# Side-chain swaps in an antibody Fv against replication protein A 14 kDa subunit

The target was the replication protein A 14 kDa subunit from Scleractinia: MEAPRVNASMLTQYSGKTVCLVGNVTEISSNGAELKLMACDHKVVKVTLDVPLDEKLQGAVEVIGRVENNCSLSGHRIIPYSNDFDLDAYSQAVSLAADFPEIFGSTQLNGFGH

The starting Fv, numbered sequentially along its heavy chain (HC) and light chain (LC), was: VH: QVQLVQSGAEVKKPGSSVKVSCKASGGSFSSYAIHWVRQAPGQGLEWMGIISPIYDTAYYNQRFKGRVTITADESTSTAYMELSSLRSEDTAVYYCARPRKSKIGGGDLEVWGQGTLVTVSS VL: DIVMTQTPLSLSVTPGQPASISCRSSQSMDEVYAKLNFHWYLQKPGQSPQLLIYELSNRLSGVPDRFSGSGSGTDFTLKISRVEAEDVGVYYCMQRYERSFTFGQGTKLEIK

Predicted structure:
Amino acid sequence: MEAPRVNASMLTQYSGKTVCLVGNVTEISSNGAELKLMACDHKVVKVTLDVPLDEKLQGAVEVIGRVENNCSLSGHRIIPYSNDFDLDAYSQAVSLAADFPEIFGSTQLNGFGH
Amino acid sequence: QVQLVQSGAEVKKPGSSVKVSCKASGGSFSSYAIHWVRQAPGQGLEWMGIISPIYDTAYYNQRFKGRVTITADESTSTAYMELSSLRSEDTAVYYCARPRKSKIGGGDLEVWGQGTLVTVSS
Amino acid sequence: DIVMTQTPLSLSVTPGQPASISCRSSQSMDEVYAKLNFHWYLQKPGQSPQLLIYELSNRLSGVPDRFSGSGSGTDFTLKISRVEAEDVGVYYCMQRYERSFTFGQGTKLEIK
Repeated sequence: MEAPRVNASMLTQYSGKTVCLVGNVTEISSNGAELKLMACDHKVVKVTLDVPLDEKLQGAVEVIGRVENNCSLSGHRIIPYSNDFDLDAYSQAVSLAADFPEIFGSTQLNGFGH
Repeated sequence: QVQLVQSGAEVKKPGSSVKVSCKASGGSFSSYAIHWVRQAPGQGLEWMGIISPIYDTAYYNQRFKGRVTITADESTSTAYMELSSLRSEDTAVYYCARPRKSKIGGGDLEVWGQGTLVTVSS
Repeated sequence: DIVMTQTPLSLSVTPGQPASISCRSSQSMDEVYAKLNFHWYLQKPGQSPQLLIYELSNRLSGVPDRFSGSGSGTDFTLKISRVEAEDVGVYYCMQRYERSFTFGQGTKLEIK
């Protein structure tokens, strides 16, 4: 089973569910247990971690996590993307897939950031 | 090849403290969380805690009630576990372990140290 | 803390026969979370524990394909399709929930 790929504006639909959110890391707490992502749709999402990160992160990352009631994520896995990842292109693809699901399908985006 | 090499066996008296070391070689120390797990003789595995060396942040199993302290020294690629106020029930083999490549210190502990026997007796 | 309950606690198997080990979590979780945080370990006699299956069903490199993991909800199973002499040892399930990392009690596998 795969986590659906979402923008930050979609998180209210997924409370209690595990999703995949891509964004740029804007802050990491001093203890490595919280971070903030600037999502593709330019909204900031707080990601909380039950155990601390095991490396420093910057740039675009993919977070797989459970959506909490306050629309933060409880992160389970983080995958950093390459420095040349085109976040704007990804954002457009996610928006198109949401608007035209029969043509693009959300699963066609799973390989986009790789 | 990544290895975790632990300090040697220790014999301790009740009420004292023990500090076990875990030296990483063959890979980047700061790219991995380090877990500590113990096993009393004839018993199962018990998780003690985790440290992220790069954020210098440790979390503990509450069953130890503040008796455990986990630290790391990036310059020597070594993690340490100190258990204080030792009791005979703390006699166990103490393991350090490291998860698979992950950005969050997970429970998929791929690399294990050889274990350190700590015996607590009067 | 969560409790991970293994059954059976001891298992004696004729070589070539199948074996099945069950593990039950005291904590209900969503399916993706449960999968990502459930693992199986083997501790062979006199050795450190070794990761066998990670994230419910993925065999670690070098683990024979006669081992398989499955489960859903709170119920998880490790199967060995044909037990071999090298499979003796104690099997542990383990699941993370939040900051809790909990091992099952262990299942000792022996050859008849």

All structures and binding outcomes reported here were predicted by a model, and none was measured.

## The HC CDR2 contacts and surrounding loops

The first variant had tyrosine in place of HC Ser52 and asparagine in place of HC Tyr55, and was expected to be a far weaker binder than the start. The serine had touched target Pro52 and hydrogen-bonded to the Leu53 backbone. HC Tyr55 had rested against target Ile28, Asn31, Gly32, Leu53, Glu55 and Lys56, hydrogen-bonding to the Glu55 backbone. No reliable complex was predicted, so crowding at one site and loss of ring packing at the other were only possible explanations. The start remained the incumbent, the best design so far.

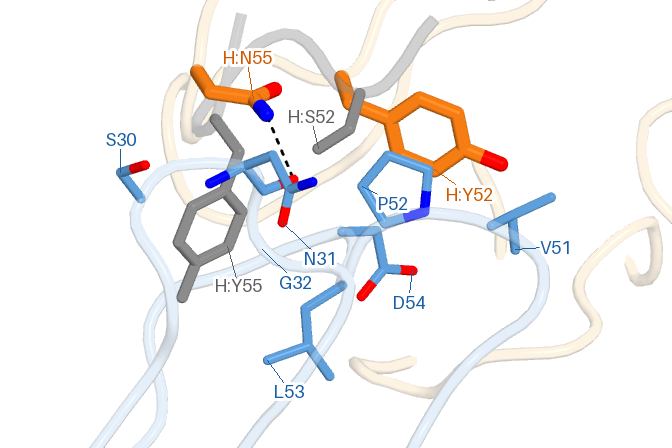
Tyrosine in place of HC Ser52 and asparagine in place of HC Tyr55 near target Asn31, Pro52 and Leu53, with old side chains gray, new ones orange and target residues blue. Throughout, dashed lines are the polar contacts of just the one model drawn; the description keeps to bonds found in a majority of the models.

Leucine in place of HC Ile50, with asparagine in place of LC Leu36, was expected to make little difference. The new leucine kept the contact with target Val51 and reached Pro52. The asparagine gave up target Ile64, met His76 and hydrogen-bonded to Arg77, while LC Glu98 gained a salt bridge to target Arg66. The polar gains may only have offset lost hydrophobic packing, and neither swap was kept.

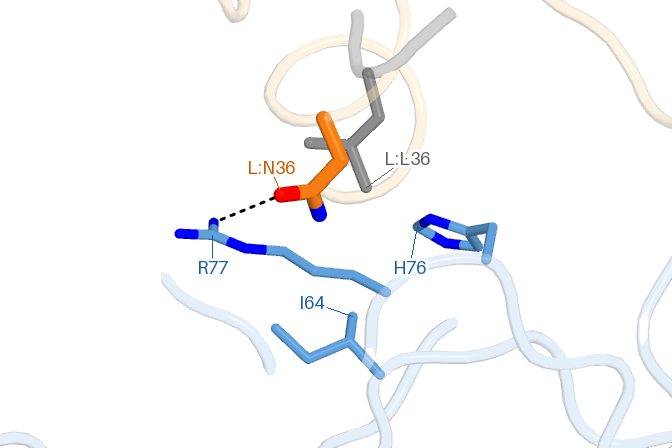
Asparagine in place of LC Leu36, beside target Ile64, His76 and Arg77.

Asparagine in place of HC Thr57 and phenylalanine in place of HC Ile104 were together expected to hurt greatly. The threonine had hydrogen-bonded to the backbone of target Asn31 and touched Pro52. The isoleucine, in CDR3, had lain against target Leu49, His76, Arg77 and Ile78. Both sites may suit compact, branched side chains, but the variant could not be placed with confidence and was dropped.

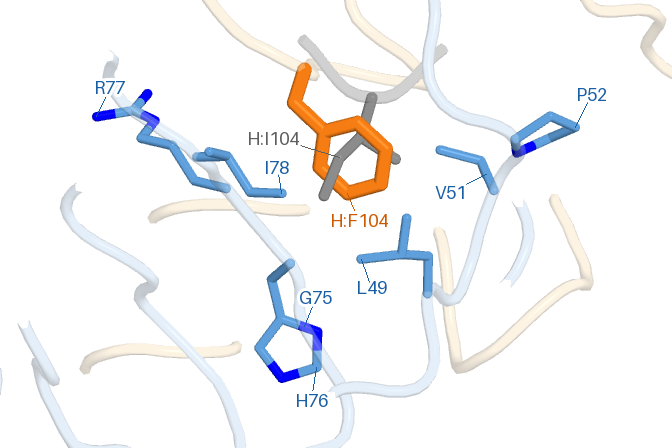
Phenylalanine in place of HC Ile104, near target Leu49, His76, Arg77 and Ile78.

With tyrosine in place of HC Ser31 and histidine in place of LC Val32, the Fv was expected to be a much weaker binder. Of these CDR1 residues, the serine had only grazed target Asp54 and Glu55, whereas the valine had sat against target Met1 and Thr18. Either new ring might have been too bulky, though no dependable structure emerged to show this. The incumbent stayed.

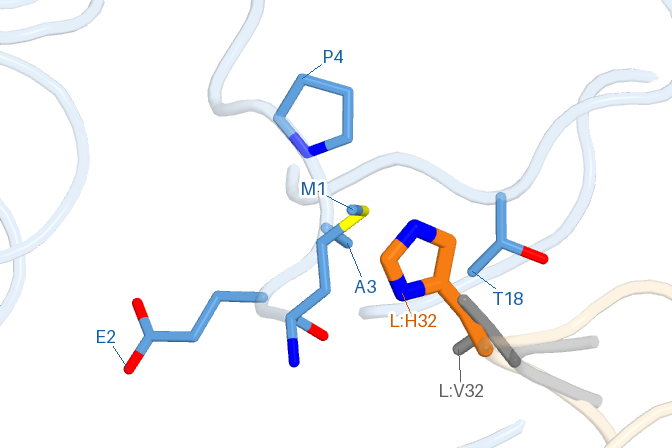
Histidine in place of LC Val32, near target Met1, Ala3 and Thr18.

The next variant carried arginine in place of HC Ser52 and proline in place of HC Thr57, a pairing expected to hurt severely. The original residues had flanked target Pro52 and hydrogen-bonded to the target backbone at Leu53 and Asn31. Arginine is far longer than serine, and proline lacks both a hydroxyl and a backbone NH, so either could have upset this fit. The binding geometry was left uncertain, and the pair was discarded.

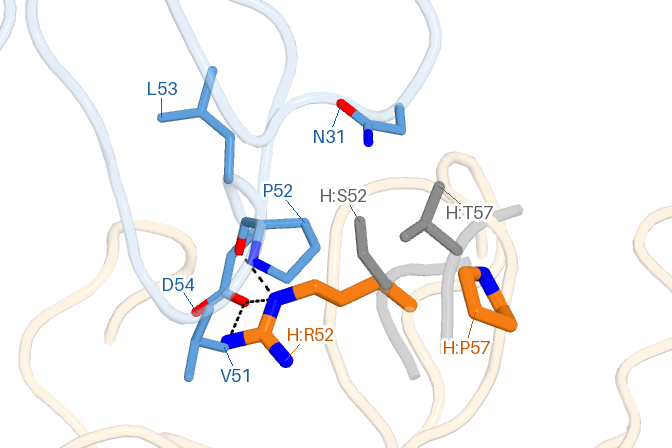
Arginine in place of HC Ser52 and proline in place of HC Thr57, around target Asn31, Pro52 and Leu53.

## The HC CDR2 tip, HC CDR3 and LC CDR1

Glutamate in place of HC Ile54 and tyrosine in place of HC Gly105 were expected, as a pair, neither to help nor to hurt. Like the isoleucine, the glutamate lay against target Glu55 and Lys56, and it added a salt bridge to the latter. The tyrosine reached target Leu49, Val51, His76 and Arg77 from a site that had made little contact, while HC Tyr59 lost touch with target Asp50. The added contacts brought no predicted benefit, perhaps because removing water from polar groups is costly. The incumbent was unchanged.

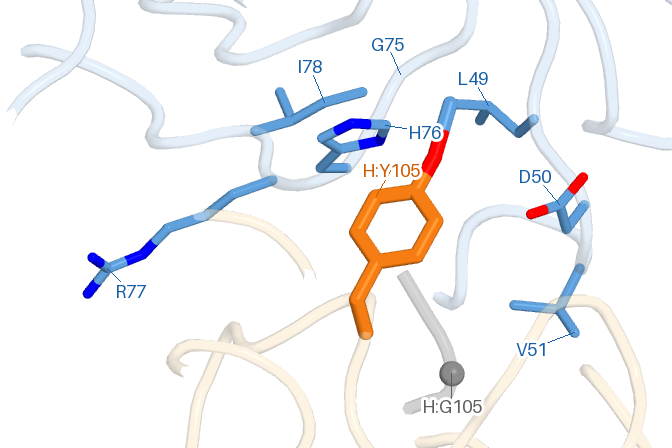
Tyrosine in place of HC Gly105, beside target Leu49, Val51, His76 and Arg77.

Serine in place of HC Tyr55, combined with threonine in place of LC Asp30, was expected to give a far weaker binder. The aspartate had hydrogen-bonded to target Thr18, and the tyrosine had spanned the target loops bearing Asn31 and Leu53. Serine was probably too small to fill that space, but the two effects could not be separated. The variant had no trustworthy pose and was set aside.

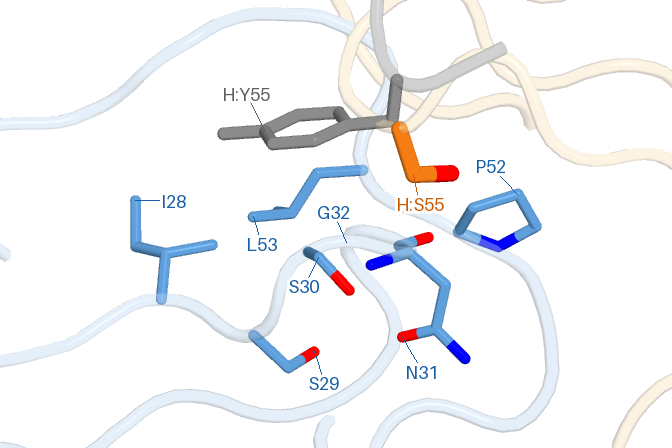
Serine in place of HC Tyr55, laid onto the incumbent's pose near target Ile28, Asn31, Gly32 and Leu53.

Leucine in place of HC Gly105 and isoleucine in place of LC Val32 were together expected to help. The leucine settled against target Val51, which the glycine had only brushed. The isoleucine kept target Thr18 and exchanged Met1 for Ala3. Both added modest hydrophobic bulk, so either could have improved the fit. This variant became the incumbent.

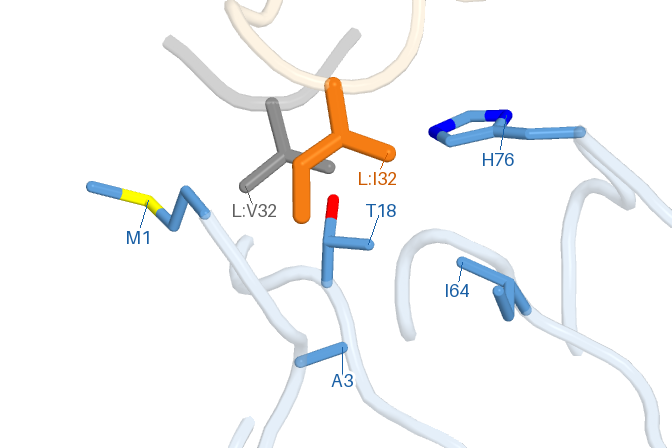
Isoleucine in place of LC Val32, near target Met1, Ala3 and Thr18.

The following variant had valine in place of HC Ile54 and glycine back in place of HC Leu105, and was expected to be a stronger binder than the new incumbent. Valine preserved the packing against target Glu55 and Lys56. Glycine gave up close contact with target Val51, but HC Lys103 regained a backbone-to-backbone hydrogen bond with target Asp54 that the start had also made. A more flexible CDR3 may have allowed this, although the valine's share was unknown. The variant took over as incumbent, differing from the start only by HC Val54 and LC Ile32.

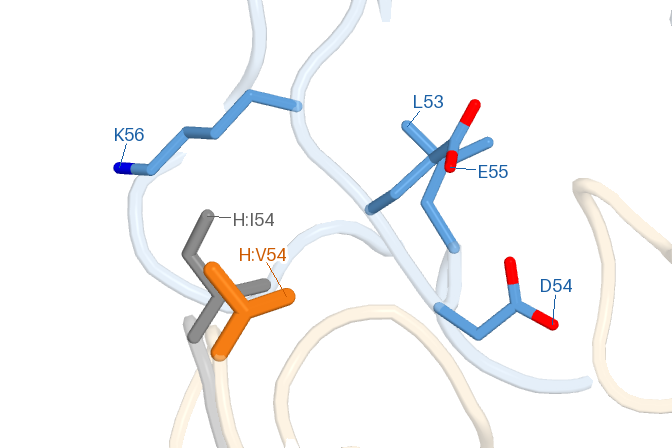
Valine in place of HC Ile54, beside target Asp54, Glu55 and Lys56.

## Around the target Asn31 loop

Lysine in place of HC Tyr55, with leucine in place of LC Ile32, was expected to hurt greatly. A flexible, charged lysine was unlikely to reproduce the broad contact of the ring, and leucine's different branching may have fitted target Ala3 and Thr18 less well. The predicted complex was too uncertain to test either idea, and neither swap was retained.

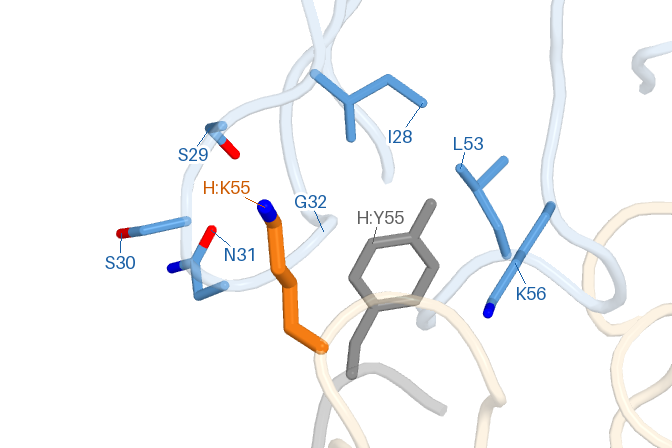
Lysine in place of HC Tyr55, near target Ile28, Asn31, Leu53 and Lys56.

A variant with glutamate in place of HC Tyr55 and tyrosine in place of HC Thr57 was expected to be a much weaker binder. It replaced both residues that had touched target Asn31, yielded no convincing pose and was dropped. Neither an acid near target Lys56 nor a ring farther along the loop appeared to compensate for the original pair.

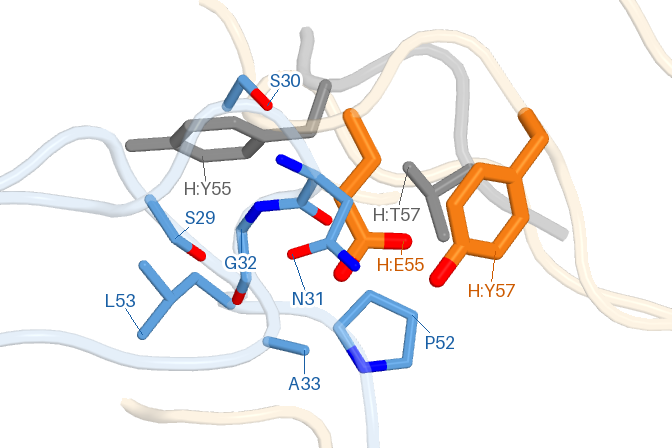
Glutamate in place of HC Tyr55 and tyrosine in place of HC Thr57, near target Asn31, Gly32, Pro52 and Leu53.

Tyrosine in place of HC Thr57, this time with histidine in place of LC Arg99, was expected to hurt severely. The tyrosine still touched target Asn31 and Pro52 but lacked the hydrogen bond to the Asn31 backbone. The histidine, in CDR3, kept the arginine's packing and backbone hydrogen bond at target Asp50. Elsewhere, HC Tyr55 lost target Glu55 and LC Glu98 lost target Asp50, while HC Ile104 reached target Val51 and LC Tyr33 hydrogen-bonded to target Asp50. The missing threonine bond was a plausible cause, though it was not isolated. The incumbent held.

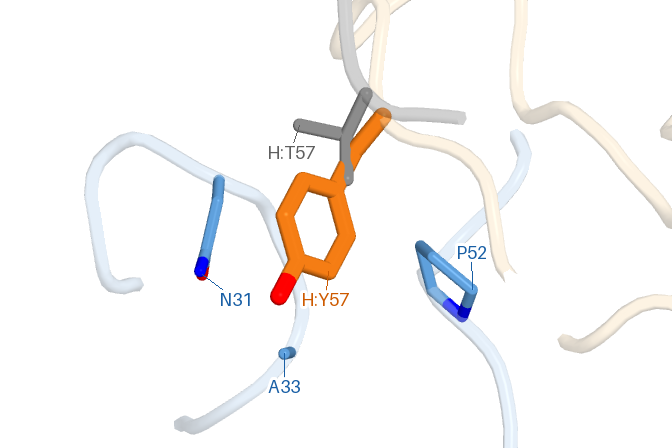
Tyrosine in place of HC Thr57, beside target Asn31, Ala33 and Pro52.

## The acidic loop from target Asp50 to Glu55

Methionine in place of HC Ile50 and lysine in place of LC Glu98 were expected to give a stronger binder. In the incumbent, the isoleucine had made no consistent contact, whereas the longer methionine reached target Val51 and Pro52. The lysine lay against target Asp50 as the glutamate had, plausibly relieving repulsion between like charges, although it formed no salt bridge.

Nearby, HC Lys101 gained a salt bridge to target Glu55, LC Tyr33 hydrogen-bonded to target Asp50, and LC Leu36 met target His76. HC Tyr59 and LC Arg99 lost their packing against target Asp50. Both swaps passed into the new incumbent, with no way to divide the credit.

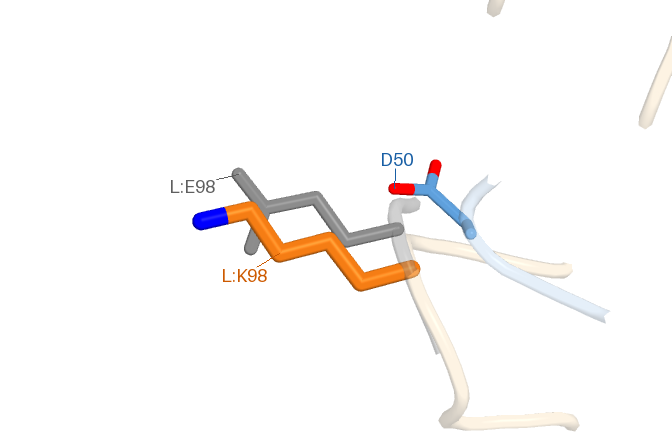
Lysine in place of LC Glu98, beside target Asp50.

Glycine in place of HC Lys103, with glutamate back in place of LC Lys98, was expected to hurt. HC Lys103 had formed a salt bridge with target Glu55 and stretched along Leu57, Ile78 and Pro80. Glycine retained only a backbone hydrogen bond to target Asp54, and the glutamate again put an acid against target Asp50. Each swap removed positive charge facing an acidic loop, so both may have contributed. The incumbent kept its lysines.

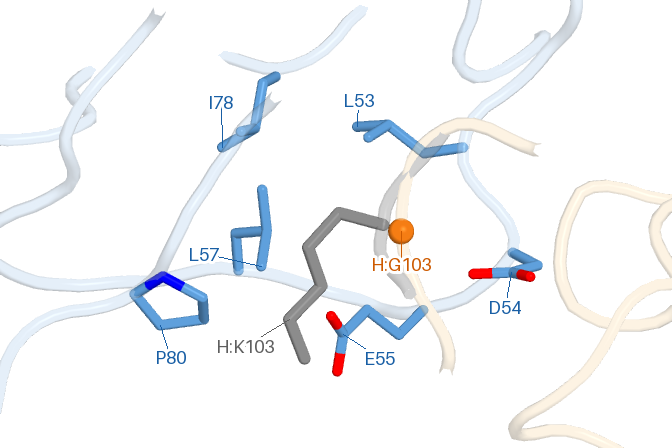
Glycine in place of HC Lys103, near target Asp54, Glu55, Leu57, Ile78 and Pro80.

With glycine in place of HC Ser31 and histidine in place of HC Gly105, binding was expected to stay about the same. The serine had by now formed a hydrogen bond to target Glu55, which was lost in the swap. The histidine, like the glycine before it, only skimmed target Val51 and Asp54. This suggested that the serine's bond mattered little, and the variant was not adopted.

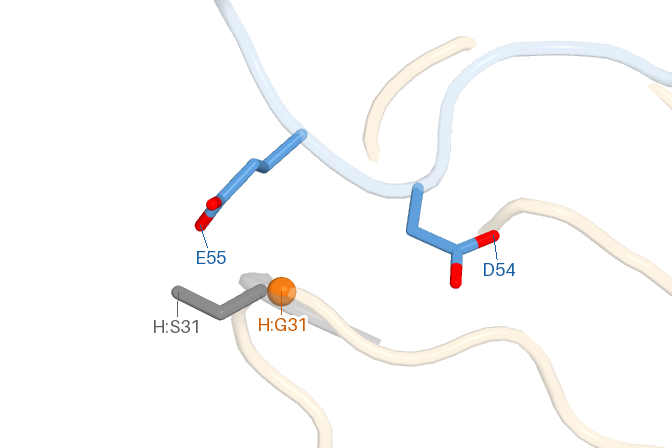
Glycine in place of HC Ser31, near target Asp54 and Glu55.

Arginine in place of LC Glu31 and threonine in place of LC Tyr33 were expected to make a weaker binder. The glutamate had only a glancing contact with target Met1, and the arginine found no lasting partner. Threonine still touched target His76 but lost the tyrosine's hydrogen bond to Asp50, probably because it was too short. LC Leu36 also lost target His76, although LC Arg96 gained a hydrogen bond to it. Neither swap was carried forward.

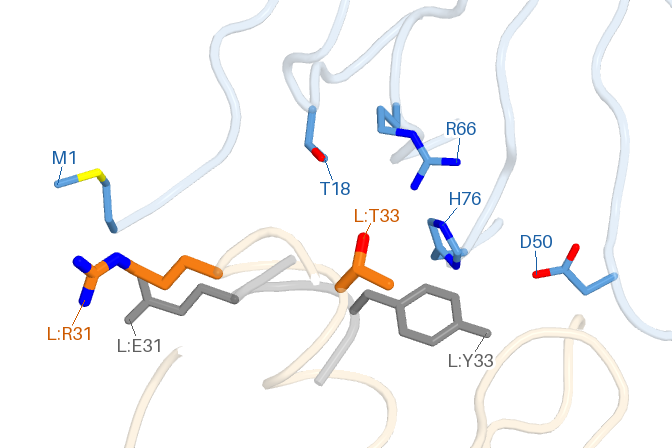
Threonine in place of LC Tyr33 and arginine in place of LC Glu31, near target Met1, Asp50 and His76.

## The interface as a whole

The best design had methionine in place of HC Ile50, valine in place of HC Ile54, isoleucine in place of LC Val32 and lysine in place of LC Glu98. It was expected to be a far stronger binder than the start, and its interface was predicted with confidence.

Its sequence was: VH: QVQLVQSGAEVKKPGSSVKVSCKASGGSFSSYAIHWVRQAPGQGLEWMGMISPVYDTAYYNQRFKGRVTITADESTSTAYMELSSLRSEDTAVYYCARPRKSKIGGGDLEVWGQGTLVTVSS VL: DIVMTQTPLSLSVTPGQPASISCRSSQSMDEIYAKLNFHWYLQKPGQSPQLLIYELSNRLSGVPDRFSGSGSGTDFTLKISRVEAEDVGVYYCMQRYKRSFTFGQGTKLEIK

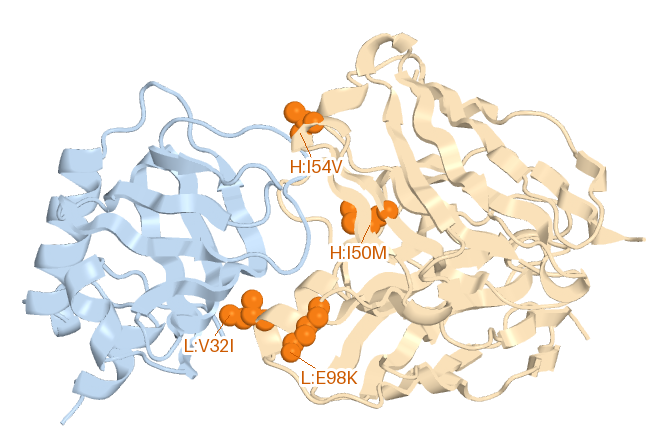
The whole final complex, with the target pale blue, the binder pale orange and the side chains that differ from the start as orange spheres.

The predictions favored an HC CDR2 that kept the aromatic Tyr55 between the target loops, with the small hydroxyl residues Ser52 and Thr57 bonding to the target backbone. Every variant that altered one of these was expected to be a far weaker binder, although each carried a second swap.

Along the target's acidic loop, they favored positive charge: HC Lys101 and Lys103 at target Glu55, and LC Arg96, Lys98 and Arg99 at target Asp50, joined there by a hydrogen bond from LC Tyr33. An acid suited the basic target Arg77, which paired with LC Glu55.

For packing, they favored nonaromatic hydrophobic side chains: HC Met50 at target Val51 and Pro52, HC Val54 at target Glu55 and Lys56, HC Ile104 at target Leu49 and Ile78, and LC Ile32 at target Ala3 and Thr18. On the evidence of paired swaps, they disfavored rings at HC 31, HC 104 and LC 32, leucine at LC 32, and shortening HC Lys103 or LC Tyr33. Glycine sufficed at HC 105, where added contact did not reliably yield a stronger predicted binder.